Side-chain swaps in a nanobody directed at a D15 domain protein

The surface covered by the nanobody consisted mainly of β-strands and adjoining loops, where small and hydrophobic side chains lay among polar and charged ones. It belonged to a bacterial surface antigen (D15) domain-containing protein from Triticeae. All structures, and the effect of each swap on binding, were computed rather than measured.

Target sequence: MVIAAVVCHSGSRGVNLSRLSLGVEINEPTTSKWTSGTSVKFEHIRPVNNDGRSIARDHEGFPLTCSGNLHDNMIILKQESGYADVKDNSFLRVNFQMEQGLPLVPKSLTFNRVKCAVSKGIKLGPTFLVTSLTGGSIVGDMAPYQAFAIGGLGSVRGYGEGAVGSGRLCLIGNCEYTVPLAKNLEGSLFMDCGSDLGSARHVPGNPALRQGKPGFGVGFGYGVHFNTDIGQIRVDYAMNAFSRKTFYFSINTGGAGS

Starting nanobody: QVQLVESGGGLVQAGGTLKLSCAASGSIQQLDIMAWYRQAPGKQRELVASININGGIFYADSVKGRFTISKDNAENTLYLRMNSLKPEDTAVYYCKATSNMFGEPKDYWGQGTQVTVSS

The predicted pose of the binder on its target:
Amino acid sequence: MVIAAVVCHSGSRGVNLSRLSLGVEINEPTTSKWTSGTSVKFEHIRPVNNDGRSIARDHEGFPLTCSGNLHDNMIILKQESGYADVKDNSFLRVNFQMEQGLPLVPKSLTFNRVKCAVSKGIKLGPTFLVTSLTGGSIVGDMAPYQAFAIGGLGSVRGYGEGAVGSGRLCLIGNCEYTVPLAKNLEGSLFMDCGSDLGSARHVPGNPALRQGKPGFGVGFGYGVHFNTDIGQIRVDYAMNAFSRKTFYFSINTGGAGS
Amino acid sequence: QVQLVESGGGLVQAGGTLKLSCAASGSIQQLDIMAWYRQAPGKQRELVASININGGIFYADSVKGRFTISKDNAENTLYLRMNSLKPEDTAVYYCKATSNMFGEPKDYWGQGTQVTVSS
Repeated sequence: MVIAAVVCHSGSRGVNLSRLSLGVEINEPTTSKWTSGTSVKFEHIRPVNNDGRSIARDHEGFPLTCSGNLHDNMIILKQESGYADVKDNSFLRVNFQMEQGLPLVPKSLTFNRVKCAVSKGIKLGPTFLVTSLTGGSIVGDMAPYQAFAIGGLGSVRGYGEGAVGSGRLCLIGNCEYTVPLAKNLEGSLFMDCGSDLGSARHVPGNPALRQGKPGFGVGFGYGVHFNTDIGQIRVDYAMNAFSRKTFYFSINTGGAGS
Repeated sequence: QVQLVESGGGLVQAGGTLKLSCAASGSIQQLDIMAWYRQAPGKQRELVASININGGIFYADSVKGRFTISKDNAENTLYLRMNSLKPEDTAVYYCKATSNMFGEPKDYWGQGTQVTVSS
């Protein structure tokens, strides 16, 4: 039996995305410590309500698309690169992603989106410490759904998805310390922080989706991770800077993961 | 982006030893998790063992103490040493790798290698 739960969605309601993608990918990894991939894809994105019907505007009449229509079209040139240097007691990983929206058809979005992440892991006896820093930037055309949402699992724990901020820029830091407690049981301590760098005001669409958010957030807590034959079950308990507390449950069915 | 090719399967008598290899087409240093799965005829695919970038290792209860997972970053190869093989270990063994870039996991699977344990 597979049990998958993502617990804690705060603030997010009512608008989902339907994404149709068609494209070609060239995966020619470089040898040694580098990999890279290039793709070109066409994307057709439709904001939808809970019934699956296309919507172009929210309840207050603000646009949900960049085009003003029921959909956005994009032709995207995407490049991803990775560097990894794994040693006996440490690793260094750098990941880079660039997406270029091309003006090849009428009304297609023209933009540049980049993300970069650096992670350093250090083994300390039987324990392990991972720190990471992630940055992101979007320039050019933008729909509200393209903003960098900061908050939640995988971002800043202790906040709901997007509850720290949602902007054209992001900077997110994560630190996690893992301790083996028993044969299939690990404990962890973590601290996450993130900022939209004041860029939320440059995101189009309904300003109420971005108002009242602090723009900077800090979360911290601890977790217990159980390795099972259906995957790693993770239970994280997080508190944010406002003493709000959140539980996260997840199952990594790809095996024991970090 | 990564191709996985398993080898080392075959026929072996109960109590025997076998070493599976999974050769990767690129650097395995990029991979967050590498794992061995198996699928016996008429059964669902099950996780056998995994190893993550931090060096954390998991074994299914059915193989604990008999199987050893390891990897060699210089050779870009994942290994599974199987000792004290039982007829119940008969299955197609698959290599899996997972990379996670910017919260977007990608899974890669090998073609599988047959292991048959005769009684």

Numbering runs sequentially along each chain, without an antibody scheme, and residues are the nanobody's unless assigned to the target. Initially, Gln29 and Gln30 of CDR1 lay against target Ala84, and Asp32 paired with target Arg93. CDR2 covered target Phe91 and Phe128, while Phe102 of CDR3 rested across target Asn95 to Gln97 and Lys115 to Ala117.

1. With p.Ser50Lys + p.Phe102Leu, predicted affinity was essentially unchanged. Leu102 covered the same patch as phenylalanine and added a backbone hydrogen bond to target Lys115, suggesting that an aliphatic group could serve here. Lys50 only grazed target Asn227 and Gln232, where serine had made no lasting contact. The starting nanobody remained the parent.

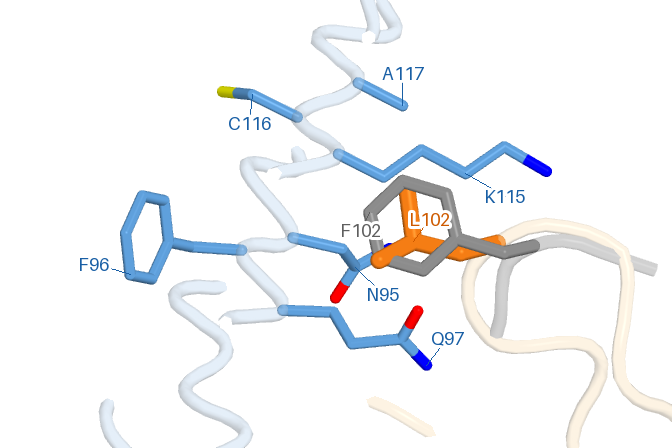
The p.Phe102Leu swap near target Asn95 and Lys115, with the old side chain gray, the new orange and target residues blue. Only one of the repeated predictions is pictured each time, with dashes for its possible hydrogen bonds; some don't hold up in repeat predictions, and the text doesn't count them.

2. The pair p.Asn54Thr + p.Gly56Ser increased predicted affinity and gave the new parent. Thr54 lay on target Phe128 as asparagine had. Ser56 replaced a glycine without stable contacts and hydrogen-bonded to target Glu186 and Asn227. Its hydroxyl plausibly suited these polar partners, although this design did not separate the swaps.

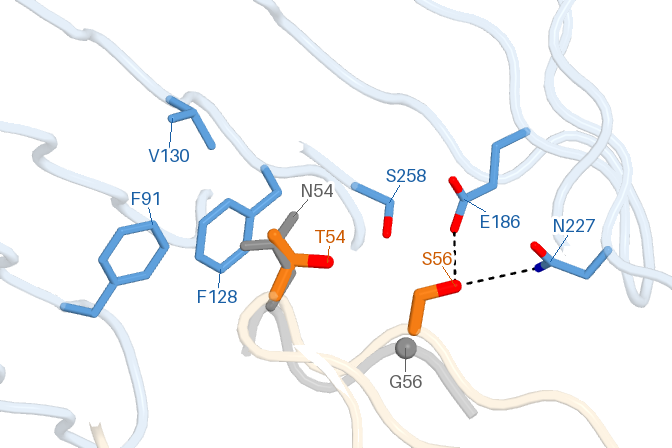
The p.Asn54Thr + p.Gly56Ser swaps with target Phe128, Glu186 and Asn227.

3. The design p.Ser27Tyr + p.Glu104Asp was computed to be neutral and was not retained. Tyr27 traded serine's hydrogen bond to the target Ser32 backbone for packing against target Thr35. The shorter Asp104 lost both a salt bridge to target Lys78 and a like-charge approach to target Glu80, so gains and losses may have cancelled.

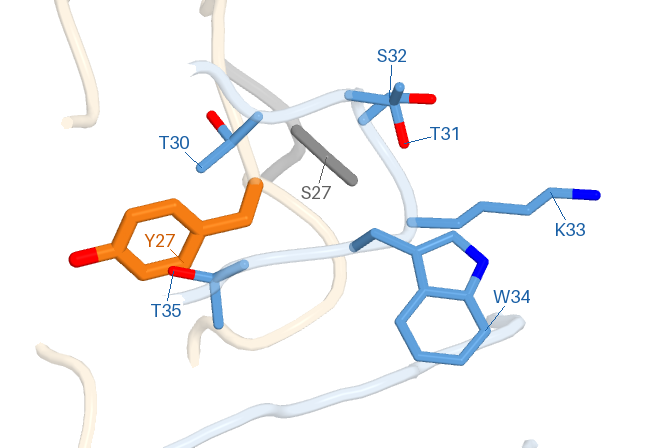
The p.Ser27Tyr swap beside target Ser32 and Thr35.

4. Predicted affinity held steady with p.Thr54Asn + p.Met101Phe, and the parent stood. Phe101 kept methionine's contacts with target Glu80 and Asn95 and also reached target Ser81 and Gln97, while Glu104 lost its charged contacts. Asn54 still met target Phe128. The broader aromatic surface brought no evident benefit in this pairing.

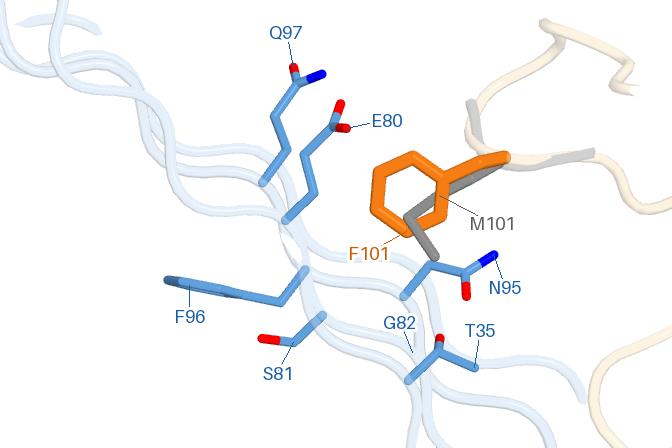
The p.Met101Phe swap among target Glu80, Ser81, Asn95 and Gln97.

5. Alone, p.Phe58Tyr made no appreciable difference to predicted affinity and was set aside. The ring stayed on target Asn227 to Asp229, gaining a hydrogen bond to the latter's backbone but leaving target Asn184. The new bond may merely have replaced one to water.

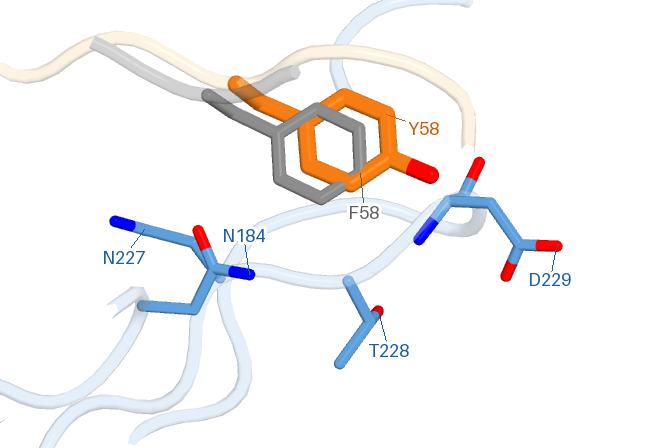
The p.Phe58Tyr swap with target Asn184 and Asn227 to Asp229.

6. The swap p.Met101Ile was computed to be favorable and was carried forward. Ile101 kept methionine's contact with target Asn95 but not with target Glu80. The nanobody shifted, letting Gln30 hydrogen-bond to target Asn95 and framework Tyr37 meet target Thr253, although Glu46 approached the like-charged target Asp229. The shorter, branched side chain probably helped by reseating the wider interface.

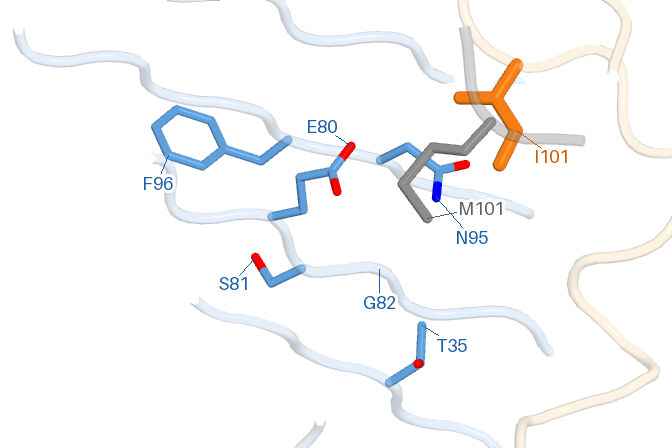
The p.Met101Ile swap near target Glu80 and Asn95.

7. Predicted affinity decreased with p.Ile101Val + p.Phe102Leu, which was discarded. Val101 left target Asn95 and only brushed target Thr35, while Leu102 exchanged phenylalanine's broad patch for target Glu80 and Asn95 in a shifted pose. Since leucine had been tolerated beside Met101, shrinking both neighbors may have left too little bulk to seat the loop.

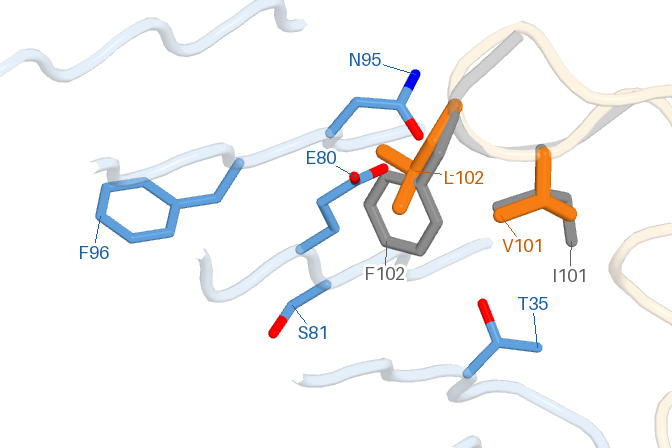
The p.Ile101Val + p.Phe102Leu swaps near target Thr35 and Asn95, with the parent overlaid on the new pose.

8. Introducing p.Ile33Thr + p.Met34Leu increased predicted affinity, and this design became the parent. Position 33 exchanged a marginal contact with target Asn252 for one with target Gln232, and neither residue at 34 engaged the target. Tyr37 gained a hydrogen bond to the target Asn252 backbone, but the swapped residues' own contacts did not explain the result.

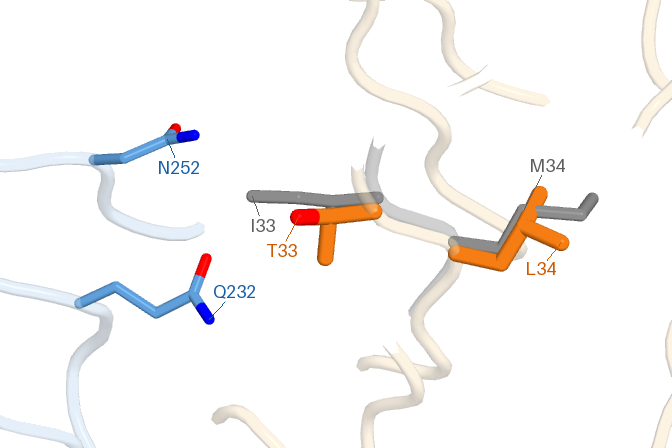
The p.Ile33Thr + p.Met34Leu swaps with target Gln232 and Asn252.

9. The combination p.Gln29Tyr + p.Ser50Asp was computed to be strongly unfavorable and was dropped. Tyr29 still touched target Val86 but lost glutamine's hydrogen bonds to the backbone of target Ser32 and Val86, a bridge probably better suited to an amide. Asp50 lost serine's faint contact with target Gln232. The pose also moved, and Tyr37 lost its hold on target Asn252 and Thr253.

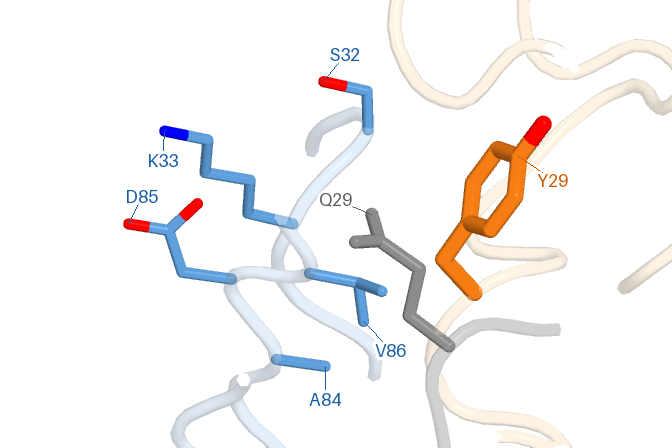
The p.Gln29Tyr swap beside target Ser32, Ala84 and Val86.

10. For p.Thr54Asn + p.Phe58Tyr, predicted affinity roughly matched that of the parent, which was kept. Both positions preserved their packing, and Tyr58 added a hydrogen bond to target Asp229, again without apparent reward.

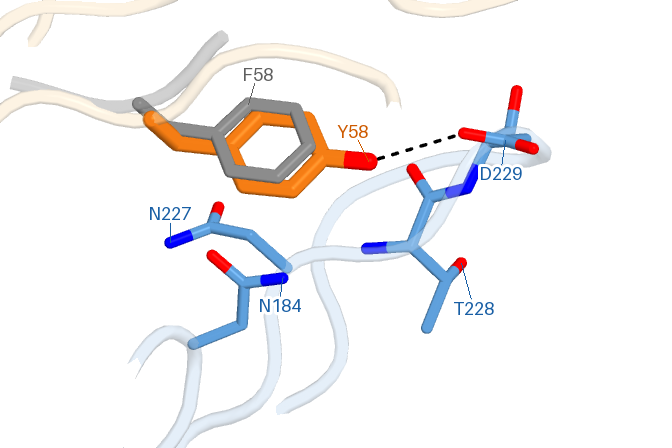
The p.Phe58Tyr swap against target Asn184, Thr228 and Asp229.

11. On its own, p.Gln30Asp decreased predicted affinity and was rejected. Asp30 gained a salt bridge to target Arg93 and still bonded to target Asn95, but lost glutamine's packing on target Thr35 and hydrogen bond to the target Tyr83 backbone. Framework contacts also rearranged. Reach apparently mattered more here than complementary charge.

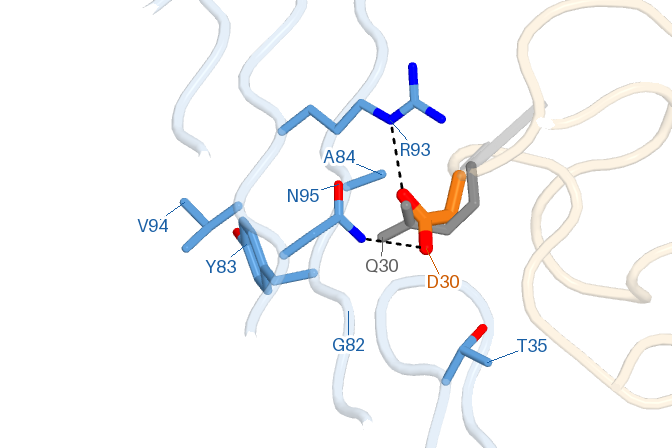
The p.Gln30Asp swap among target Thr35, Tyr83, Arg93 and Asn95.

12. A large decrease in predicted affinity followed p.Gln30His + p.Glu104Thr, leaving the parent in place. In a shifted pose, His30 spread onto target Lys33 and Trp34 and bonded to the former's backbone, but lacked glutamine's hydrogen bonds to target Tyr83 and Asn95. Thr104 forfeited the salt bridge that glutamate made with target Lys115 in this parent. Either loss could have contributed.

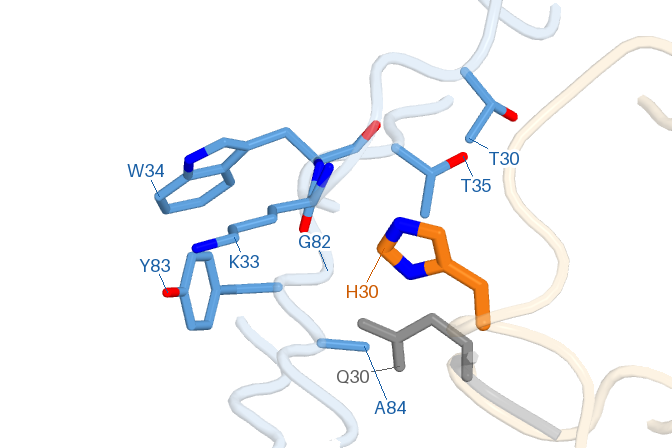
The p.Gln30His swap near target Lys33, Trp34 and Tyr83.

13. The swaps p.Asp32Trp + p.Phe102Tyr were computed to be highly unfavorable and were not adopted. The nanobody took a different pose, with Trp32 on target Ala208 to Arg210 and the salt bridge to target Arg93 gone. Tyr102 left phenylalanine's patch and scarcely reached target Arg244. Two likely anchors had changed together, so neither swap could be singled out.

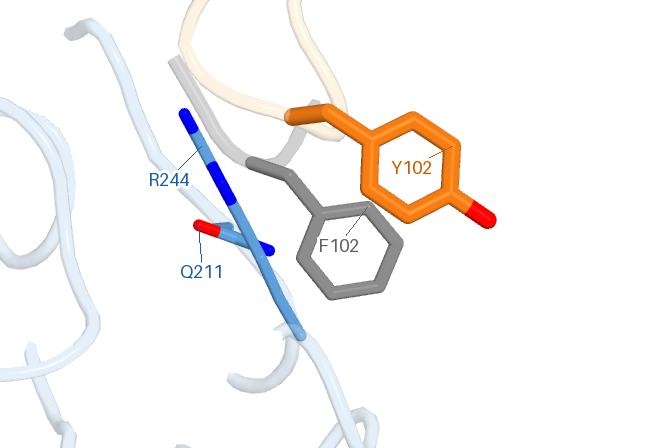
The p.Phe102Tyr swap near target Gln211 and Arg244, with the parent overlaid on the new pose.

14. With p.Ile101Pro + p.Phe102Ile, predicted affinity decreased. Pro101 barely maintained isoleucine's contact with target Asn95. Ile102 gained a backbone hydrogen bond to target Lys115 but fell short of target Cys116 and Ala117. Reduced coverage, or proline's constraint on the loop, may have been responsible.

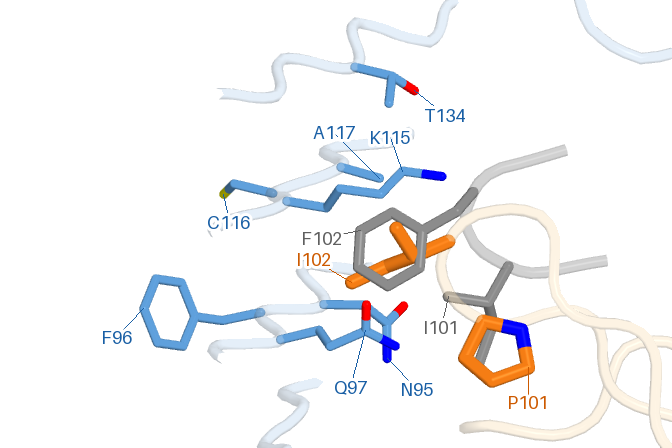
The p.Ile101Pro + p.Phe102Ile swaps with target Asn95, Lys115 and Ala117.

Design 8 was the best overall, with predicted affinity far above the start and a confidently modelled interface. It carried p.Ile33Thr + p.Met34Leu + p.Asn54Thr + p.Gly56Ser + p.Met101Ile.

Final nanobody: QVQLVESGGGLVQAGGTLKLSCAASGSIQQLDTLAWYRQAPGKQRELVASINITGSIFYADSVKGRFTISKDNAENTLYLRMNSLKPEDTAVYYCKATSNIFGEPKDYWGQGTQVTVSS

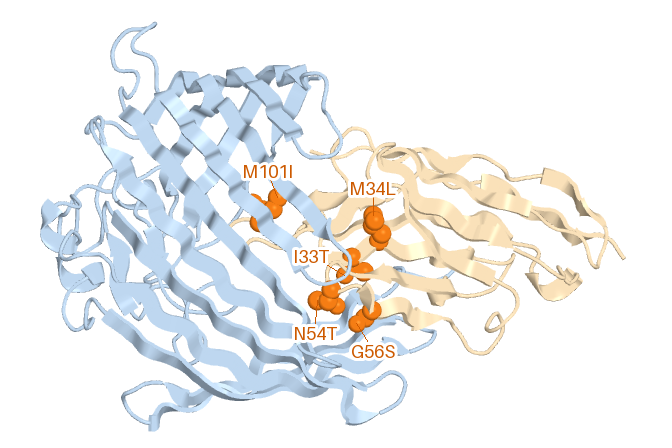
The final complex, with the target pale blue, the nanobody pale orange and side chains differing from the start as orange spheres.

For this target, the predictions favored glutamines at nanobody positions 29 and 30 to bond with the target backbone, an acid at 32 facing target Arg93, and a small hydroxyl at 56 near target Glu186. In CDR3 they favored branched Ile101 on target Asn95, beside a broad hydrophobic Phe102, with Glu104 near target Lys115. Thr33 and Leu34 were supported only as a pair, while position 54 accepted asparagine or threonine and 58 phenylalanine or tyrosine. The predictions argued against shortening Gln30 to aspartate and, on evidence from paired swaps, against rings at 29, 30 or 32 and against shrinking 101 and 102 together.